Biochemist: The target is a 2'-5' RNA ligase family protein from an unclassified Variovorax: MRHPTQLSLDGIGAAPLPTDRLFFAILPDADAAVHAGLLAQQITAAHGLSGTPLATERLHVTLHHLGDYAGLPQDIVAAAGPALSALRFPPFEVVLDRVMTFGKVGRRPVVLGGHGSGVAGLVAFQQALLAAIGGRASGNFVPHLSLLYDEQAVPEHDVAPITWIAREFVLVHSAINQRKHGHETLARWPLRR

The starting design is a 63-residue minibinder: MEARQTEAEFARFLERLVREGGITAPQAAFKLAQHRHPPPSNAFWLRARDADGRPVDFLIRKR

Folding the sequences together gives this model.
Amino acid sequence: MRHPTQLSLDGIGAAPLPTDRLFFAILPDADAAVHAGLLAQQITAAHGLSGTPLATERLHVTLHHLGDYAGLPQDIVAAAGPALSALRFPPFEVVLDRVMTFGKVGRRPVVLGGHGSGVAGLVAFQQALLAAIGGRASGNFVPHLSLLYDEQAVPEHDVAPITWIAREFVLVHSAINQRKHGHETLARWPLRR
Amino acid sequence: MEARQTEAEFARFLERLVREGGITAPQAAFKLAQHRHPPPSNAFWLRARDADGRPVDFLIRKR
Repeated sequence: MRHPTQLSLDGIGAAPLPTDRLFFAILPDADAAVHAGLLAQQITAAHGLSGTPLATERLHVTLHHLGDYAGLPQDIVAAAGPALSALRFPPFEVVLDRVMTFGKVGRRPVVLGGHGSGVAGLVAFQQALLAAIGGRASGNFVPHLSLLYDEQAVPEHDVAPITWIAREFVLVHSAINQRKHGHETLARWPLRR
Repeated sequence: MEARQTEAEFARFLERLVREGGITAPQAAFKLAQHRHPPPSNAFWLRARDADGRPVDFLIRKR
């Protein structure tokens, strides 16, 4: 039996499946990453979750998803540095102090989030980043850091704050639907006045 | 559904924005690069299975 992996149901031609994801992110510093990892283990035990906490090097706060592509688009990557060369935004504090599950069905992320002044820097920087690359913020940005994926939801609750100073942002490449799950940092920009 | 601008049409639009001071030349180059790799319009992913039972994703376009 044949099955199509690129099927159009309306008569429009099929596109190849994406293999490469690009996004901009803020990474936790080393201490915050350790604390987030310990929190993920505590949540897993407290709620009897079957999911495995994300590896430290995969922890991040996504700022902007550029796209999913069939092959790494080298021209987009090459153009990012020049486009962002004039961006100025000072370092800012991040405070994440709530845990919840995003999504309603299936294997879903258990995330560390925040509110109010704790995430104001992330929200403001996300708007500045989008403006710097010629885009526009949509107003529905919810900053969060995924701790693990599980089918069981975790009720929203407060946790001891995990905090750091964001001093740079990164362009990340992630391979989609492959056994190797590493994130690759393609570029870094300092946050400065 | 509106047709997507060709690369040449979009490049001319971006050149005008640069001349008017609305964006910088590097920003225009970044936007042009993104234009070459559009996400599918009016599309979504449907998870199905291949002949061997492995999960595969389909890109389904809206009419």

Where do they meet?

Structural biologist: Mainly along the binder's second helix. Its Phe30 sits among the target's Leu66, Ile76, Ala79, Ala80, Ala83 and Ile133, its Arg36 forms a salt bridge with target Asp75, and its Gln27 and Lys31 hydrogen-bond to the target backbone. Every structure and binding outcome here is computed, not measured.

Biochemist: What happens with binder Phe58 to Met and Arg63 to Tyr?

Structural biologist: The pair is predicted to be neutral, so the start remains the running best. Phe58, on the third strand, leaves target Leu7, and the terminal residue leaves target Asp10. The binder docks differently, but neither contact appears essential.

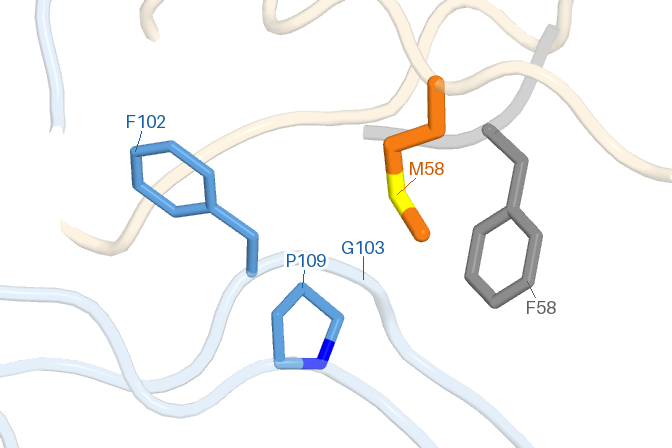
Phe58 to Met, overlaid near target Phe102, Gly103 and Pro109, with the old side chain gray, the new one orange and target residues blue. In every panel, a dashed line is a polar contact in that particular model; the description keeps to bonds found in a majority of the models.

Biochemist: And His37 to Arg with Asp50 to Asn?

Structural biologist: That mutant underperforms in silico and is dropped. Binder His37 lies against target Tyr69, Pro73 and Ile76 and hydrogen-bonds to Asp75, whereas binder Asp50 has no lasting contact. Flexible arginine may fill that niche less well than a ring, but the mutant cannot be placed reliably, so this is conjecture.

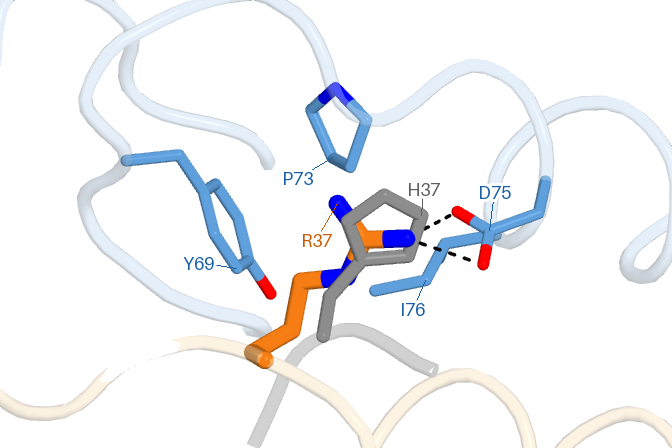
His37 to Arg beside target Tyr69, Pro73, Asp75 and Ile76.

Biochemist: How about Pro26 to Lys and Arg61 to Glu?

Structural biologist: Computed binding holds level, and the start stays. Lysine rests on target Pro82 as proline does, probably through its hydrocarbon stem. Glu61 gives up only a glancing touch near the target's N terminus. The binder shifts, bringing its Gln27 against target Gly134.

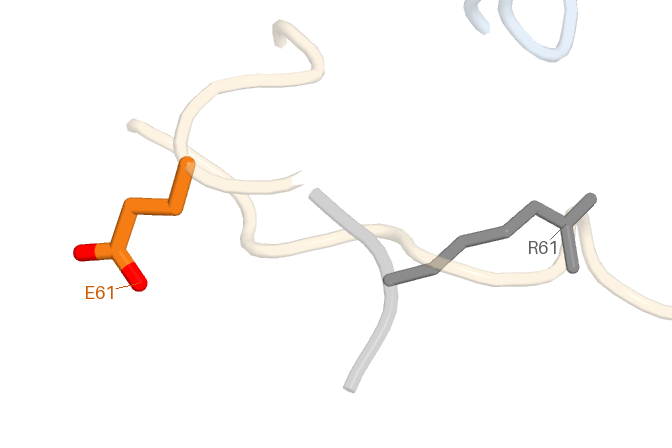
Arg61 to Glu in an overlay, with no target residue close enough to draw.

Biochemist: What of Gln5 to Phe with Gln34 to Trp?

Structural biologist: This scores far above the start and becomes the running best. On the second helix, Gln34 leans on target Ile76; tryptophan instead lies against Leu66 and hydrogen-bonds to its backbone. The binder also shifts, so its second strand meets a target loop: binder Trp45 contacts Arg136, and binder Arg47 makes a backbone-to-backbone hydrogen bond with Gly134. Phe5, on the first strand, has no stable contact, though neither swap can be credited alone.

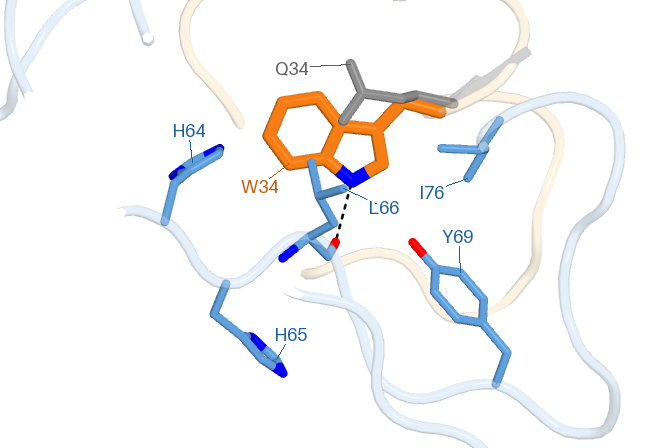
Gln34 to Trp near target Leu66, Tyr69 and Ile76.

Biochemist: Then Trp34 back to Gln, with Arg47 to Gln?

Structural biologist: Computed binding goes up sharply, making this the running best, with Phe5 retained. Gln34 only grazes target Leu66 and Ile76, so the tryptophan's contacts are dispensable here. Binder Arg47 puts a positive charge beside target Arg136; glutamine is neutral and keeps the backbone bond to Gly134. Relief of that repulsion is the likely explanation.

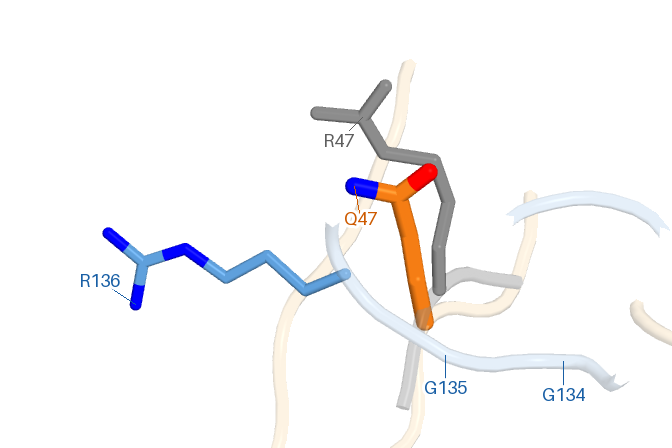
Arg47 to Gln beside target Gly134, Gly135 and Arg136.

Biochemist: What do Leu46 to Val and Gln47 to Pro do?

Structural biologist: They are predicted to be severely damaging and are discarded. The binder adopts another pose, losing both Leu46's light touch on target Gly134 and Gln47's backbone bond to it. Proline lacks an amide hydrogen and fits strands poorly, so I suspect it more than valine.

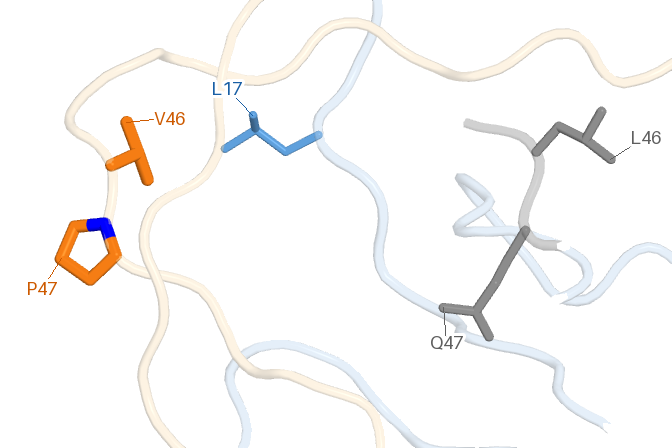
Gln47 to Pro and Leu46 to Val, overlaid near target Leu17.

Biochemist: And Ala29 to Pro with Lys31 to Gln?

Structural biologist: The mutant scores far below the running best, which stands. Binder Ala29 brushes target Ala79 and Lys31 lies against target Gly134, but the mutant has no trustworthy placement to compare. A mid-helix proline could distort the segment carrying Phe30, although the glutamine may contribute.

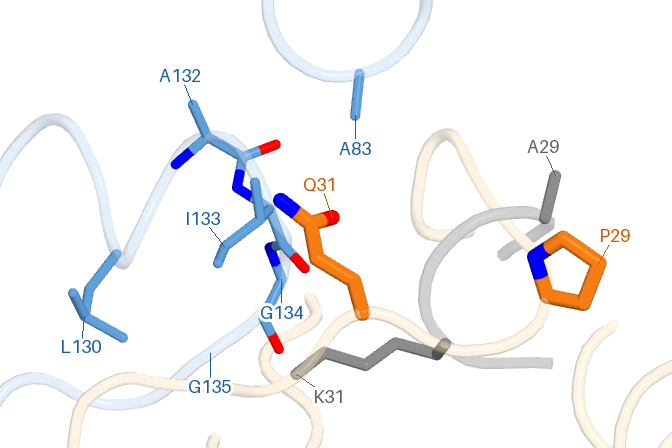
Lys31 to Gln and Ala29 to Pro, laid onto the earlier pose near target Ala83, Ile133 and Gly134.

Biochemist: How does Lys31 to Ala fare with Gln34 to Leu?

Structural biologist: Both together are predicted to be tolerated, without displacing the running best. Alanine no longer reaches target Gly134, leucine settles on target Ile76, and binder His37 stops packing against Asp75. Either the lysine matters little or leucine's hydrophobic contact compensates.

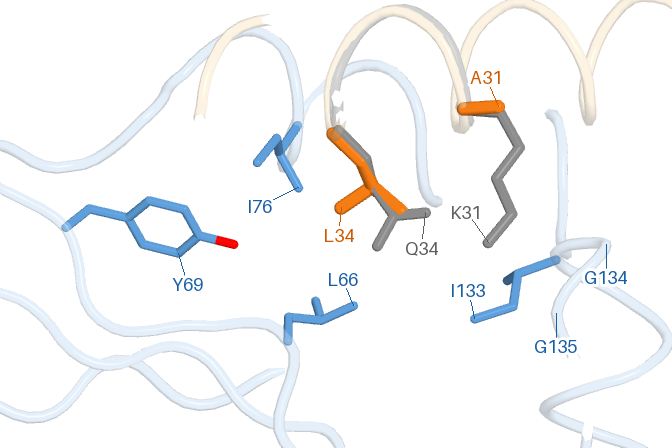
Gln34 to Leu and Lys31 to Ala near target Leu66, Ile76 and Gly134.

Biochemist: What about Glu15 to Arg and Pro38 to Leu?

Structural biologist: This outperforms the running best in silico and takes its place. Position 15 is on the binder's first helix and 38 is in the loop after the second. Neither holds a contact with the target before or after, so contacts don't explain the gain.

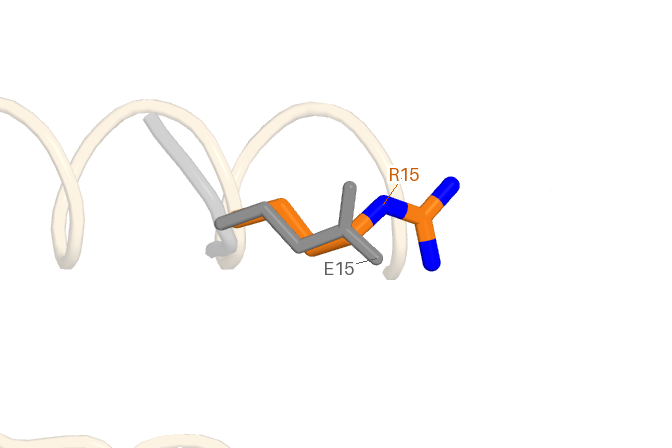
Glu15 to Arg, with no target residue near enough to show.

Biochemist: And Gln34 to Tyr with Ala43 to Met?

Structural biologist: Computed binding is essentially unchanged, so neither is kept. Tyrosine, like tryptophan, lies against target Leu66 and hydrogen-bonds to its backbone, while binder loop position 43 stays out of contact. The extra bond apparently adds little, perhaps because it costs the polar groups their water.

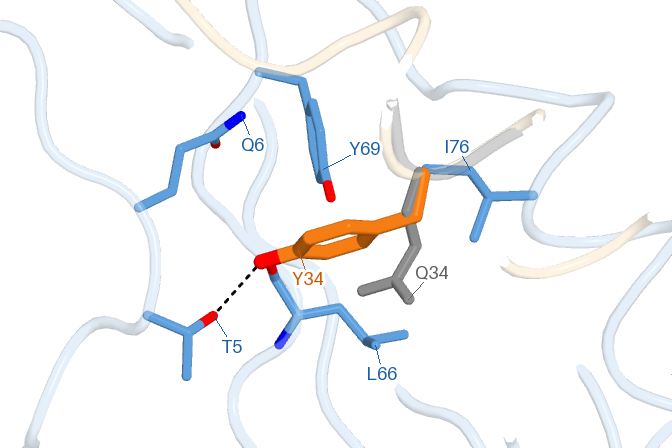
Gln34 to Tyr near target Leu66, Tyr69 and Ile76.

Biochemist: Suppose Lys31 to Ala comes with Asn42 to Gly?

Structural biologist: It scores alongside the running best, which stays. The contact with target Gly134 goes again, and binder loop position 42 has none either way. With no Leu34 to compensate, this suggests the lysine is dispensable.

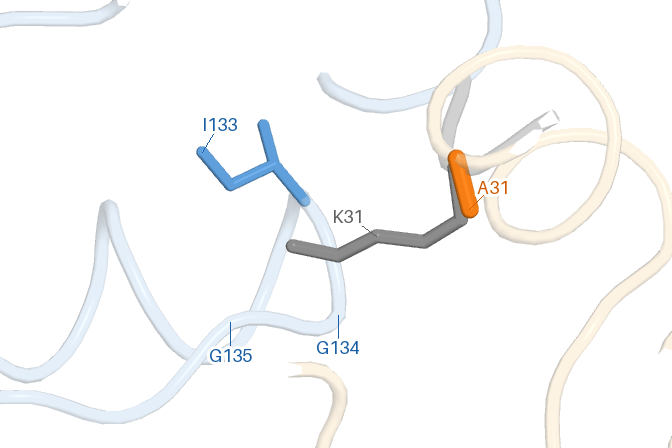
Lys31 to Ala beside target Ile133, Gly134 and Gly135.

Biochemist: What follows from Ser41 to Glu and Asp57 to His?

Structural biologist: The swaps are predicted to be neutral and are not adopted. Asp57, on the binder's third strand, forms a salt bridge with target Arg136; histidine loses that but still lies against the arginine. Loop position 41 stays clear of the target. The charge pair seems optional.

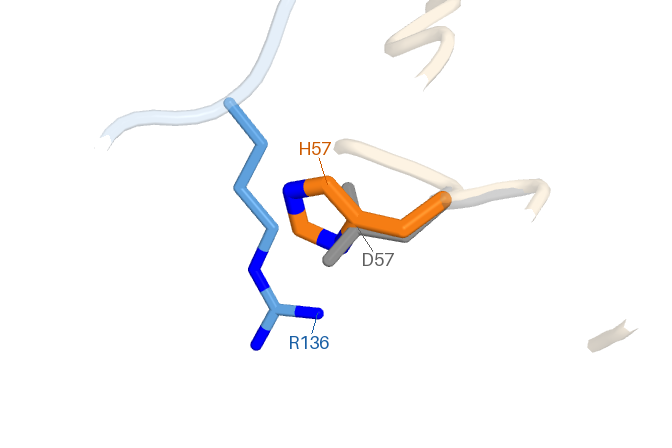
Asp57 to His beside target Arg136.

Biochemist: And Ala33 to Ser with His37 to Trp?

Structural biologist: In silico it matches the running best, so nothing is carried forward. Serine is small enough to keep alanine's place against target Asp75 and Ile76. Tryptophan preserves the hydrogen bond to Asp75 and spreads onto target Gly71 and Leu72. A ring bearing a donor seems to suit this niche, with no reward for size.

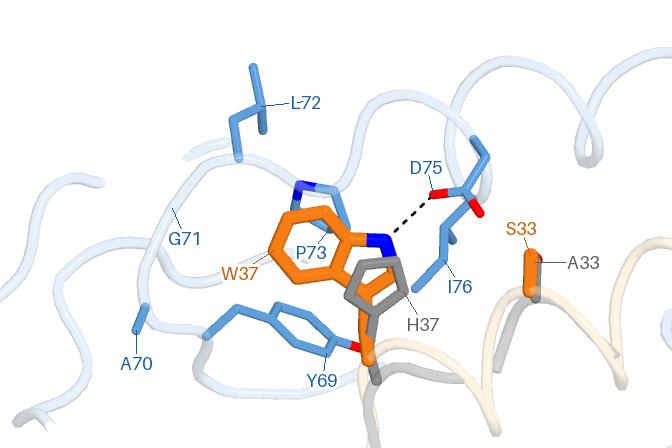
His37 to Trp and Ala33 to Ser near target Tyr69, Pro73, Asp75 and Ile76.

Biochemist: How about Pro26 to Ser and Lys31 to Arg?

Structural biologist: Computed binding goes down steeply, and the mutant is dropped. The new side chains still touch target Pro82 and Gly134, respectively, but the binder shifts. Its Gln27 trades contacts with target Ala131 and Gly134 for packing on Ala132, and its Gln47 loses the backbone bond to Gly134. Those losses plausibly explain the fall, but I can't say which swap causes them.

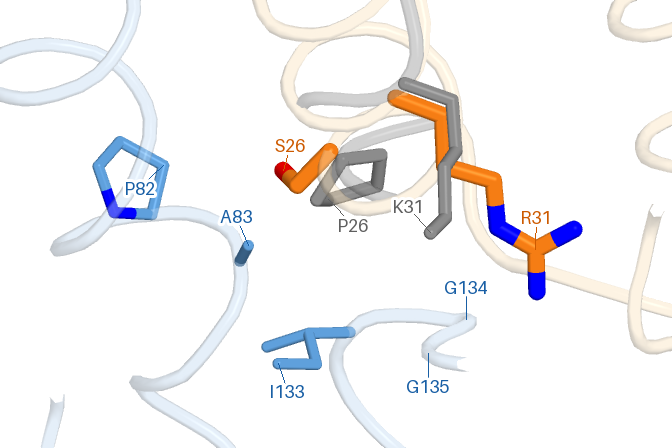
Lys31 to Arg and Pro26 to Ser near target Pro82, Ala83 and Gly134.

Biochemist: And Ala29 to Leu with Ser41 to Val?

Structural biologist: They are predicted to be tolerated, leaving the running best in place. Leucine only skims target Ala79, as alanine does, and Val41 finds no partner. Position 29 evidently has room for bulk, which fits a backbone explanation for the proline result.

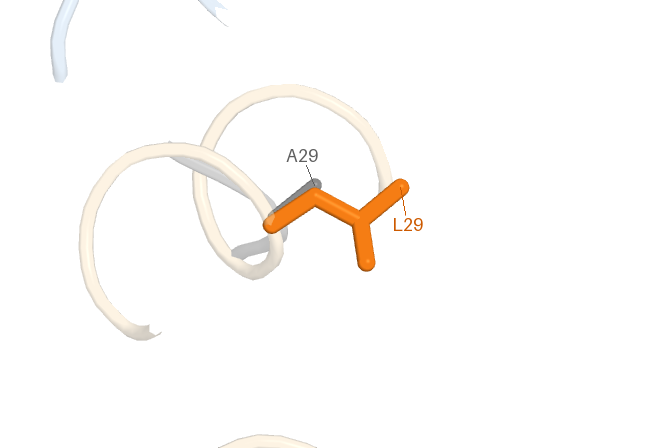
Ala29 to Leu, with no target residue within drawing range.

Biochemist: Which design is best overall?

Structural biologist: The one carrying Gln5 to Phe, Glu15 to Arg, Pro38 to Leu and Arg47 to Gln. It scores far above the start, with a confidently predicted interface: MEARFTEAEFARFLRRLVREGGITAPQAAFKLAQHRHLPPSNAFWLQARDADGRPVDFLIRKR

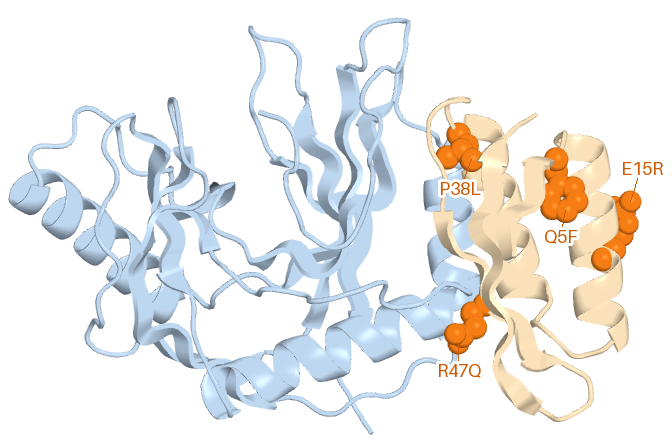
The whole final complex, target pale blue and binder pale orange, with side chains that differ from the start as orange spheres.

Biochemist: So what does this target want?

Structural biologist: The predictions favor a helix with a large hydrophobic residue, Phe30, in the patch around target Ile76 and Ile133. Binder Gln27 bonds to the backbone of target Ala131 and Ala132, and binder Arg36 pairs with Asp75, though none of these three binder residues is varied. Small side chains suit binder position 33, and a hydrogen-bonding ring suits 37, while 34 accepts several kinds.

They also favor a strand bonded to target Gly134, with neutral glutamine at binder position 47 and the binder's Trp45 and Asp57 flanking target Arg136. They disfavor positive charge at 47 and, judging from paired swaps, proline at 29 or 47, arginine at 37, and Ser26 combined with Arg31.